The binder covers a patch of loops and helices on the N-terminal domain of a glutathione S-transferase from Gammaproteobacteria. Near its middle, a loop bearing a histidine and a cysteine runs into a helix that begins with proline and phenylalanine, so polar backbone and nonpolar side chains lie close together. No binding measurements enter what follows: every structure and every effect is a prediction.

The target sequence is MADLNALSLYHKEHCPFCHKVRAVMTELKLDIPLVDMNANAEEWQRLQSEGGKGMVPCLRIDQGGETQWMYESDDIIEYLRDNFA

The binder, a nanobody, starts as QVQLVESGGGLVQAGGSLRLSCAASGSTSRIELMGWYRQAPGKQRDFLAVIARGGSTYYADSVKGRFTISRDNAKNTAYLQMNSLKVEDTAVYYCAAGINRYYDLDYWGQGTQVTVSS

A model of the two together, with the target as the first chain:
């Protein structure tokens, strides 16, 4: 069972495909924390090193003591719709 | 280095139409995305539409069906056709461009004012 409290979205404010993910979050009324890469150099570094790619949007999923880094806006949207719609 | 220049802004009555243009110059061969944003007084800059070099588009829900983005790759120019304009569409409209879909758009124009009167 997916846990909303396990999620955060690594994003940039003016990235169009970050906007696409955020629009779905609004549609589904999901209060997922946003981690702004322009405002948070430590988390930008974490995305690159732990996620493996300095690319946004990326959904961070912390479940069972492990972290999954899900890239690609359409994959993230499918995950959100499948688990929380 | 890329420069973007918007044109076509102005005063229009509610229900009317306006076409904005954004001409890119400089190192334009690497531009993948061109997009339009707007900012009303006292508000944050809002995303409107983006178009890829291959022609695929994405629109914000607030303008879908009323606004159409297009581009002419040979002229390095993007267009925003705005129909059925409303007073709440009043804003400064900004063109933006980027080389990659995975980041912010890196290049921004100076903006063009659109004012919709009732």
């Amino acid at each position: 069972m997916a846990d909303l409290n396990a999620l955060s979205l690594y994003h940039k404010e003016h990235c169009p495909f970050c906007h696409k993910v955020r629009a779905v979050m609004t549609e589904l009324k999901l209060d997922i924390p946003l981690v702004d890469m322009n405002a948070n150099a430590e988390e930008w570094q974490r995305l690159q090193s732990e996620g493996g790619k300095g690319m946004v949007p990326c959904l961070r999923i912390d479940q069972g003591g492990e972290t999954q880094w899900m890239y690609e806006s359409d994959d993230i949207i499918e995950y959100l719709r499948d688990n929380f719609a | 280095q890329v420069q973007l220049v918007e044109s076509g802004g102005g005063l229009v009555q509610a229900g009317g139409s306006l076409r904005l243009s954004c001409a890119a110059s400089g190192s334009t061969s690497r531009i993948e995305l061109m997009g339009w944003y707007r900012q009303a007084p006292g508000k944050q800059r809002d995303f409107l539409a983006v178009i890829a070099r291959g022609g695929s588009t994405y629109y914000a829900d607030s303008v879908k069906g009323r606004f159409t983005i297009s581009r002419d790759n040979a002229k390095n120019t993007a267009y925003l056709q705005m129909n059925s304009l409303k007073v709440e569409d009043t804003a400064v409209y900004y063109c933006a461009a980027g080389i990659n879909r995975y980041y912010d758009l890196d290049y921004w124009g100076q903006g063009t004012q659109v004012t919709v009167s009732s």

Residues are numbered sequentially along each chain, not by an antibody scheme. The binder's framework residues Y37, R45 and W108 gather around target H14, while F47, V50 and Y58 meet the helix carrying target P16, H19 and K20. Its third complementarity-determining loop, CDR3, reaches across the rest of the patch with residues 101 to 105. Each candidate makes one substitution in the binder and is compared with the baseline, the best design up to that point.

The binder bearing N100→D is predicted to stick to the target less well than the baseline. Neither side chain at this CDR3 position holds a steady contact, but the neighbors shift. Binder Y103 gains packing on target M55, while R101 leaves target F17, and Y102 and D104 lose hydrogen bonds to the backbone of target V56 and H14, respectively. The new negative charge may disturb the loop's shape.

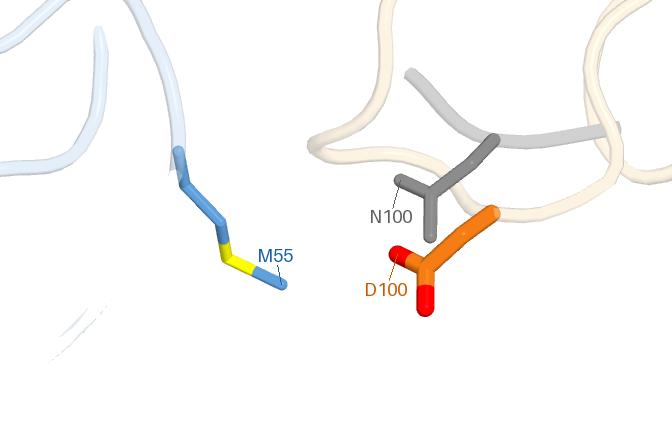
N100→D near target M55, with the old side chain gray, the new one orange and target residues blue. Each close-up shows one of several predicted models, with close polar atoms joined by dashes; the text goes by what most predictions agree on, which may be fewer bonds.

With Y103→W, also in CDR3, predicted binding comes out weaker than for the baseline. The tyrosine hydrogen-bonds to the backbone of target G54, whereas tryptophan packs on target C15, P16 and F17. Binder R101 loses its contact with F17, and Y58 and Y102 lose their bonds to the backbone of target K20 and V56. The larger ring seems to find its packing at its neighbors' expense.

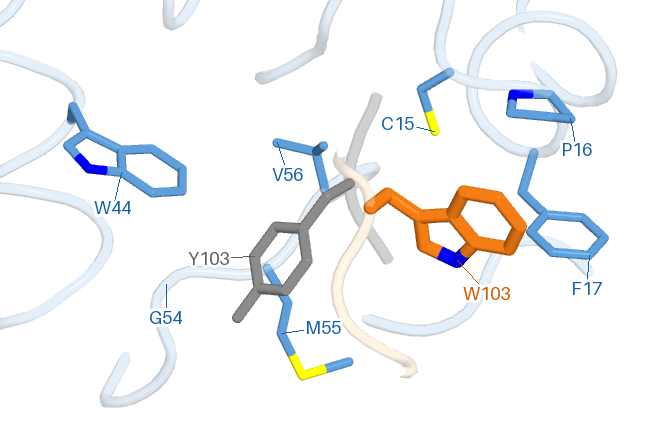
Y103→W with target C15, P16, F17 and G54.

If the binder undergoes Y58→N, the complex is expected to form far less readily. This CDR2 tyrosine packs on target K20 and hydrogen-bonds to both target H19 and the K20 backbone. With asparagine, no reliable binding arrangement emerges. It can make hydrogen bonds, but probably lacks the reach and broad face of the ring.

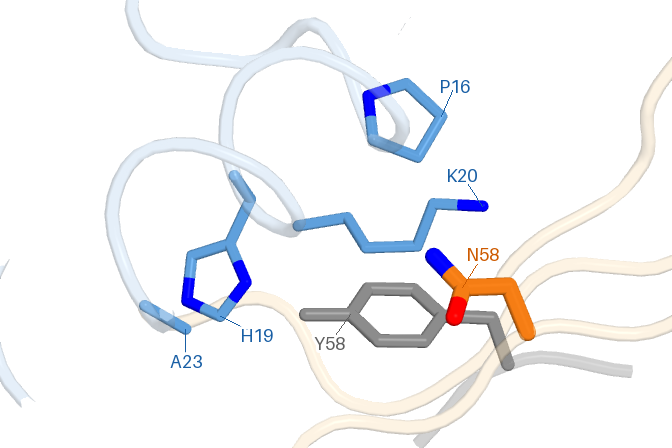
Y58→N with target P16, H19, K20 and A23.

The binder with Y58→Q is predicted to underperform the baseline by a wide margin. Glutamine is longer than asparagine, yet the binder again cannot be placed with confidence. A flexible amide appears a poor replacement for a rigid ring presenting a hydroxyl to target H19 and K20.

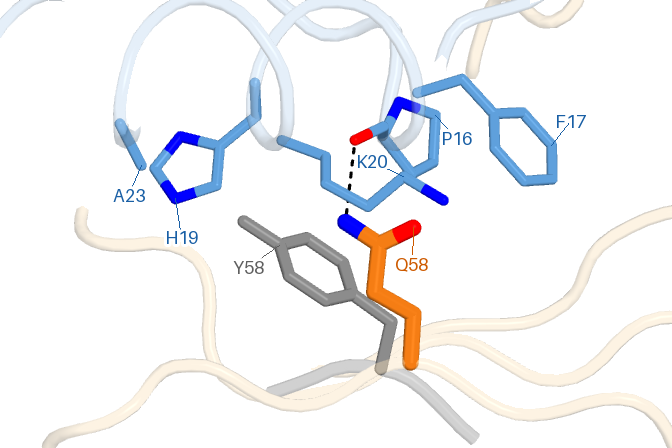
Y58→Q with target P16, F17, H19 and K20.

The binder bearing I99→Y should, by prediction, stick better than the baseline. Neither residue at this CDR3 position steadily touches the target, although a backbone hydrogen bond appears between binder L105 and target H14. Any benefit is presumably indirect, perhaps through how the loop sits. Y99 joins the baseline.

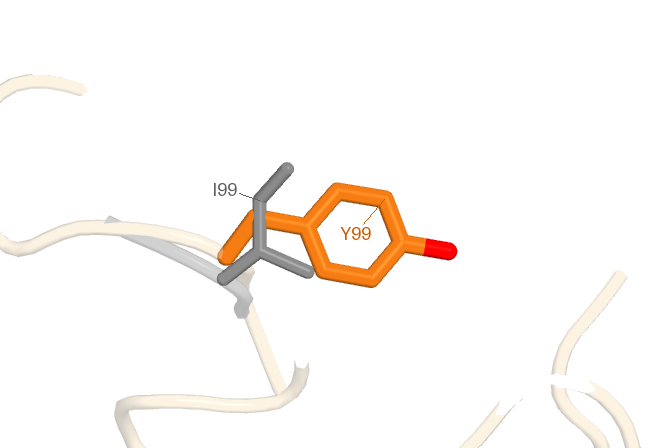
I99→Y, with no target residue close enough to draw.

With D104→Y, computed binding comes out far weaker. The CDR3 aspartate packs on target K12 and H14 and hydrogen-bonds to target N38 and the backbone of H14 and C15. A small carboxylate is well suited to accepting bonds from backbone NH groups, especially beside a lysine. Tyrosine is bulky and neutral, and this candidate has no dependable docked structure.

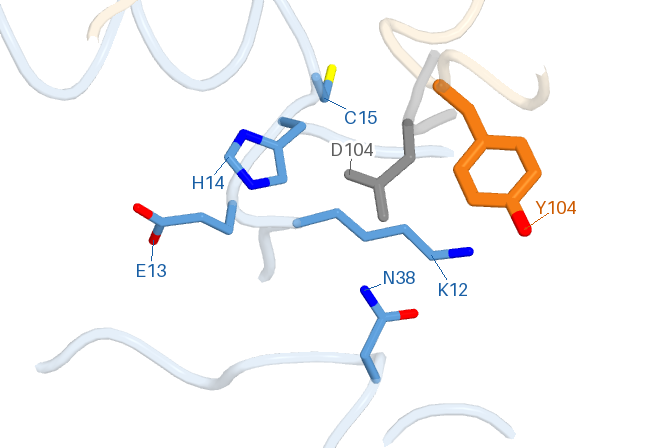
D104→Y laid onto the earlier design's pose, with target K12, H14, C15 and N38.

If the binder undergoes R101→Q, the complex is predicted to form less readily. The CDR3 arginine packs on target F17, while glutamine makes no lasting contact. Binder D104 also loses its bonds to target N38 and the H14 backbone, and L105 loses its bond to H14. Giving up the contact with F17 may loosen the loop further along.

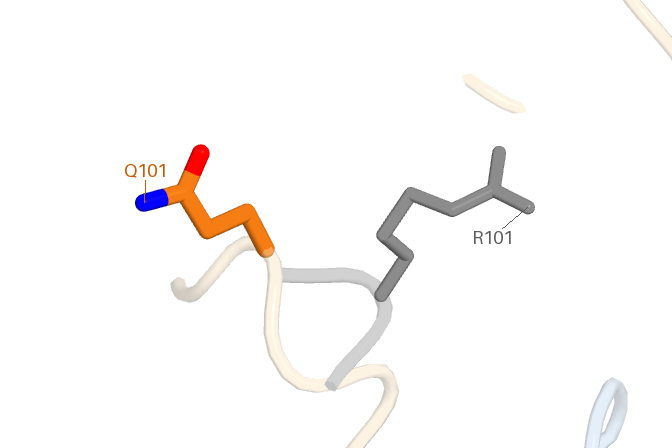
R101→Q, with the old binder laid onto the new pose and no target residue close enough to draw.

The binder with D104→E falls far short of the baseline in predicted binding. Glutamate keeps the charge, packs on target K12, H14 and C15, and still bonds to N38. However, the bonds to the H14 and C15 backbone vanish, as does the one from binder Y58 to target H19. One extra methylene apparently puts the carboxylate out of register with the target loop.

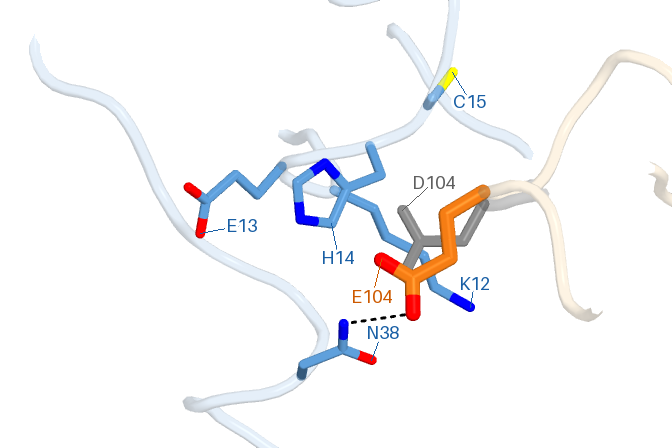
D104→E with target K12, H14, C15 and N38.

The binder bearing A52→L is modelled as sticking more tightly than the baseline. Alanine at this CDR2 position makes no steady contact, but leucine reaches target F17, and binder L33 now packs on target P16. Covering more of this nonpolar end of the helix is the likely gain. L52 is carried forward alongside Y99.

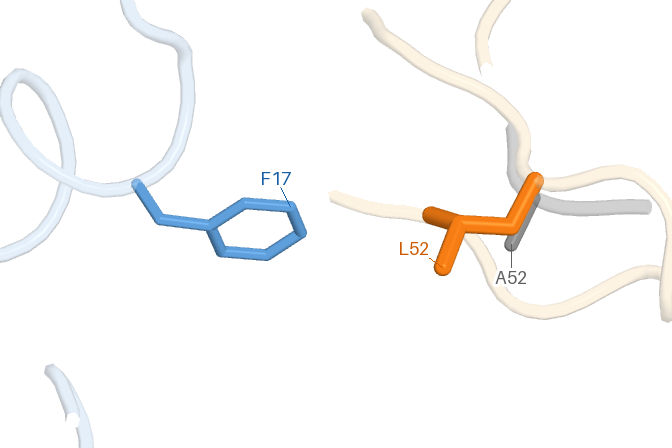
A52→L with target F17.

With S29→E, predicted binding comes out about equal to the baseline's. This CDR1 position has no steady target contact with either residue, so the added charge probably has little to act on. The baseline keeps serine.

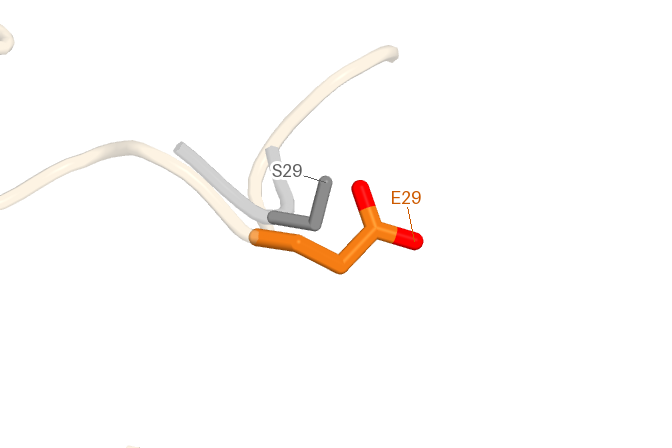
S29→E, with no target residue close enough to draw.

If the binder undergoes Y99→E, the complex is expected to form about as readily. Glutamate stays off the target, as tyrosine does, and the backbone bond between binder L105 and target H14 disappears. That bond arrived with Y99, yet losing it makes no clear difference, so the contacts do not really explain the earlier gain. Y99 stays.

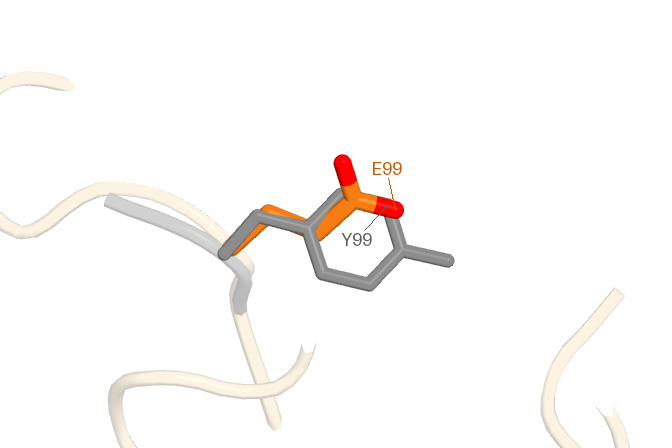
Y99→E, with no target residue close enough to draw.

The binder with Y103→P is predicted to underperform the baseline severely. In the current baseline, the tyrosine only grazes target K12, C15, P16, W44, G54 and V56, yet proline leaves the complex without a trustworthy structure. It removes the aromatic ring and restricts the backbone next to binder D104, and either change could be responsible.

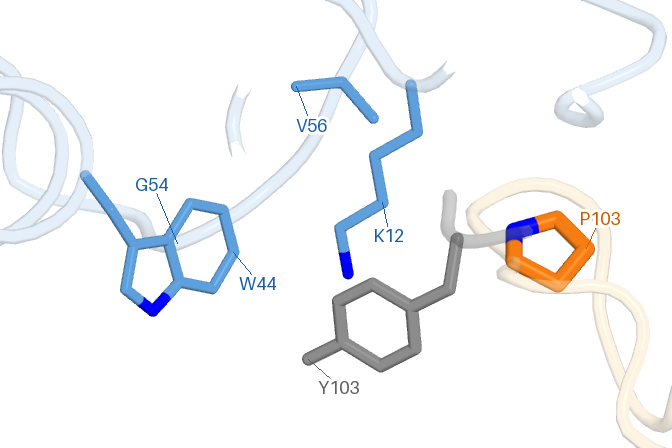
Y103→P with target K12, W44, G54 and V56.

The binder bearing R101→I is predicted to stick about as well as the baseline. Isoleucine packs on target F17 just as arginine does, which suggests that a positive charge is not required here. With no clear gain, the baseline retains R101.

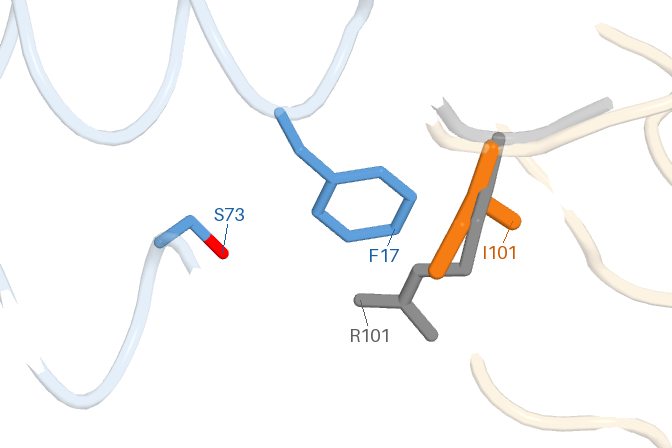
R101→I with target F17 and S73.

With Y58→R, modelled binding comes out much weaker. The tyrosine, which by now also packs on target P16, gives way to a long, flexible cation, and no convincing complex results. Arginine has reach, but it probably cannot reproduce the ring's fit, and its charge may sit poorly beside target K20.

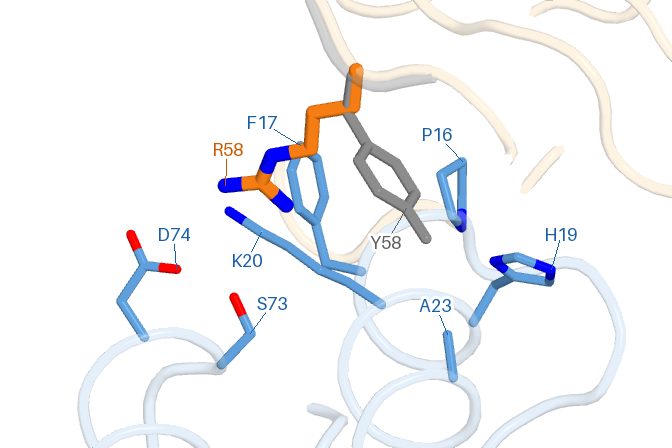
Y58→R laid onto the earlier design's pose, with target P16, H19 and K20.

If the binder undergoes R101→L, the complex should form far less readily, according to the prediction. Leucine still packs on target F17, and the only loss is the bond between binder L105 and target H14, which the Y99→E candidate gives up without clear cost. The contacts do not explain why leucine fares so differently from isoleucine. Touching F17 is evidently not enough.

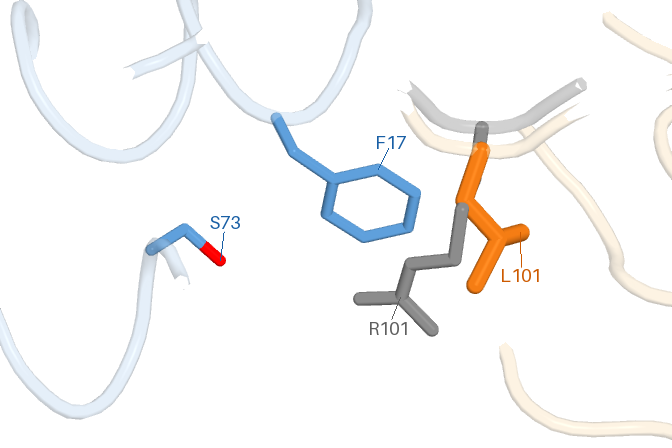
R101→L with target F17 and S73.

The binder with D104→R trails the baseline badly in predicted binding. Aspartate's network with target H14, C15 and N38 is replaced by no credible arrangement at all. Arginine is longer, donates hydrogen bonds rather than accepting them, and brings positive charge toward target K12. Together with tyrosine and glutamate, it points to a site that needs both small size and negative charge.

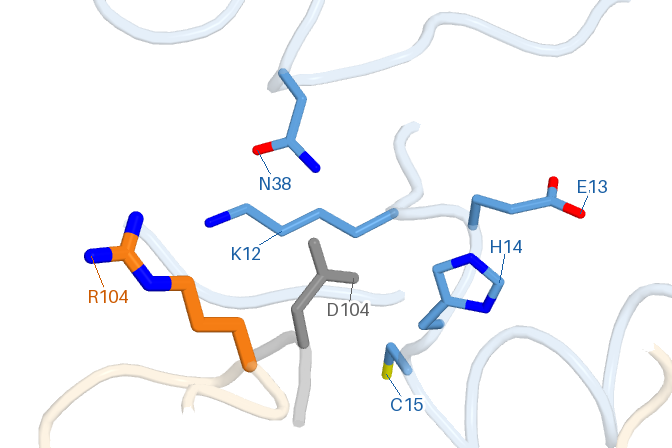
D104→R laid onto the earlier design's pose, with target K12, H14, C15 and N38.

The binder bearing Y58→F is predicted to stick far less well than the baseline. Phenylalanine still packs on target H19 and K20, but loses the P16 contact and cannot hydrogen-bond to H19 or the K20 backbone. Only the hydroxyl has been removed, making this the cleanest evidence that it matters. The amide and arginine candidates suggest that it also needs the ring to position it.

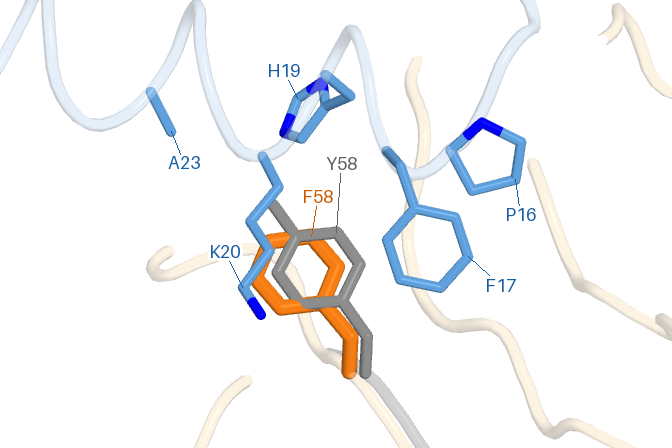
Y58→F with target P16, H19 and K20.

With L105→P, predicted binding comes out stronger than for the baseline. The CDR3 leucine packs on target P16 and makes a backbone bond with H14; proline gives up both and packs on H14 instead. Binder R45 regains packing on H14 and Y103 settles against target W44, while L33 leaves P16. Proline may stiffen the loop in a useful shape beside D104, and P105 enters the baseline.

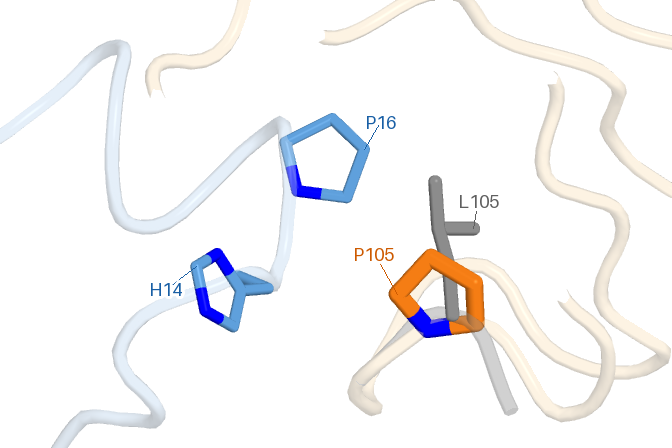
L105→P with target H14 and P16.

If the binder undergoes Y58→V, the complex is expected to form much less readily. Valine packs on target F17 and K20, but tyrosine's contacts with P16 and H19 are gone, along with its hydrogen bonds. As with phenylalanine, nonpolar packing alone seems insufficient, and Y58 stays.

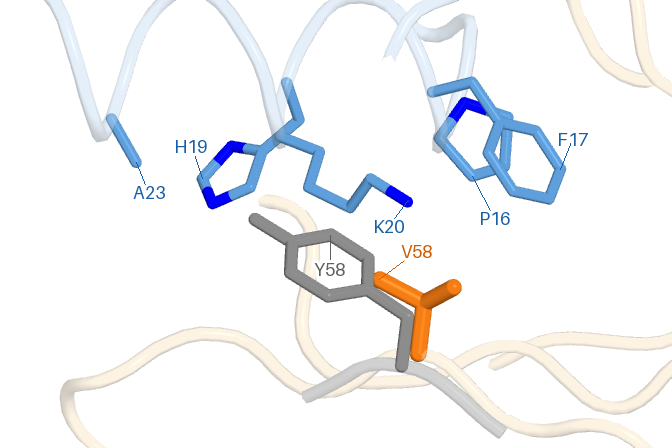
Y58→V with target P16, F17, H19 and K20.

The best design overall carries A52→L/I99→Y/L105→P. It is predicted to bind far better than the starting nanobody, and its interface is modelled with confidence.

Its sequence is QVQLVESGGGLVQAGGSLRLSCAASGSTSRIELMGWYRQAPGKQRDFLAVILRGGSTYYADSVKGRFTISRDNAKNTAYLQMNSLKVEDTAVYYCAAGYNRYYDPDYWGQGTQVTVSS

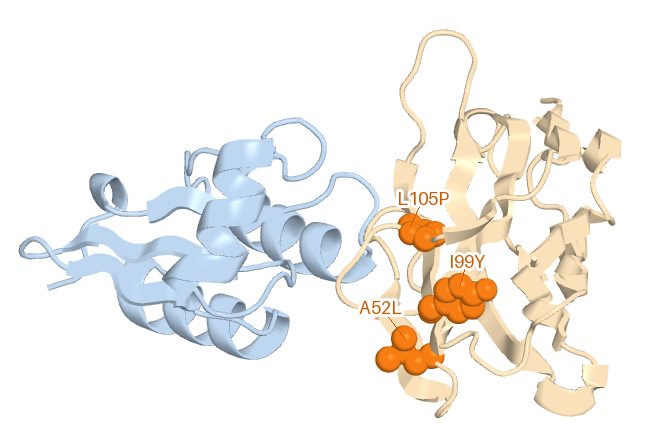
The whole final complex, with the target pale blue, the binder pale orange and side chains that differ from the start as orange spheres.

On this target, the predictions favor precisely placed polar groups surrounded by close packing. Binder position 104 calls for aspartate, short and acidic, against target N38 and the backbone of H14 and C15. Position 58 calls for tyrosine, with both its ring and its hydroxyl engaging the helix at target H19 and K20. Every replacement tried at either position carries a large predicted cost, even the conservative glutamate and phenylalanine.

Around these anchors, the predictions favor leucine at binder position 52 to cover target F17, and proline at 105 to join framework Y37, R45 and W108 around target H14. Tyrosine suits position 103, near target W44 and G54. Binder Y102 engages target M55, V56 and E72, and F47 and V50 cover P16, though no substitution tests these. Position 101 accepts arginine or isoleucine against F17, and tyrosine or glutamate serves at 99, off the target. The changes to avoid, on these predictions, are any loss of Y58 or D104, aspartate at 100, glutamine or leucine at 101, and tryptophan or proline at 103.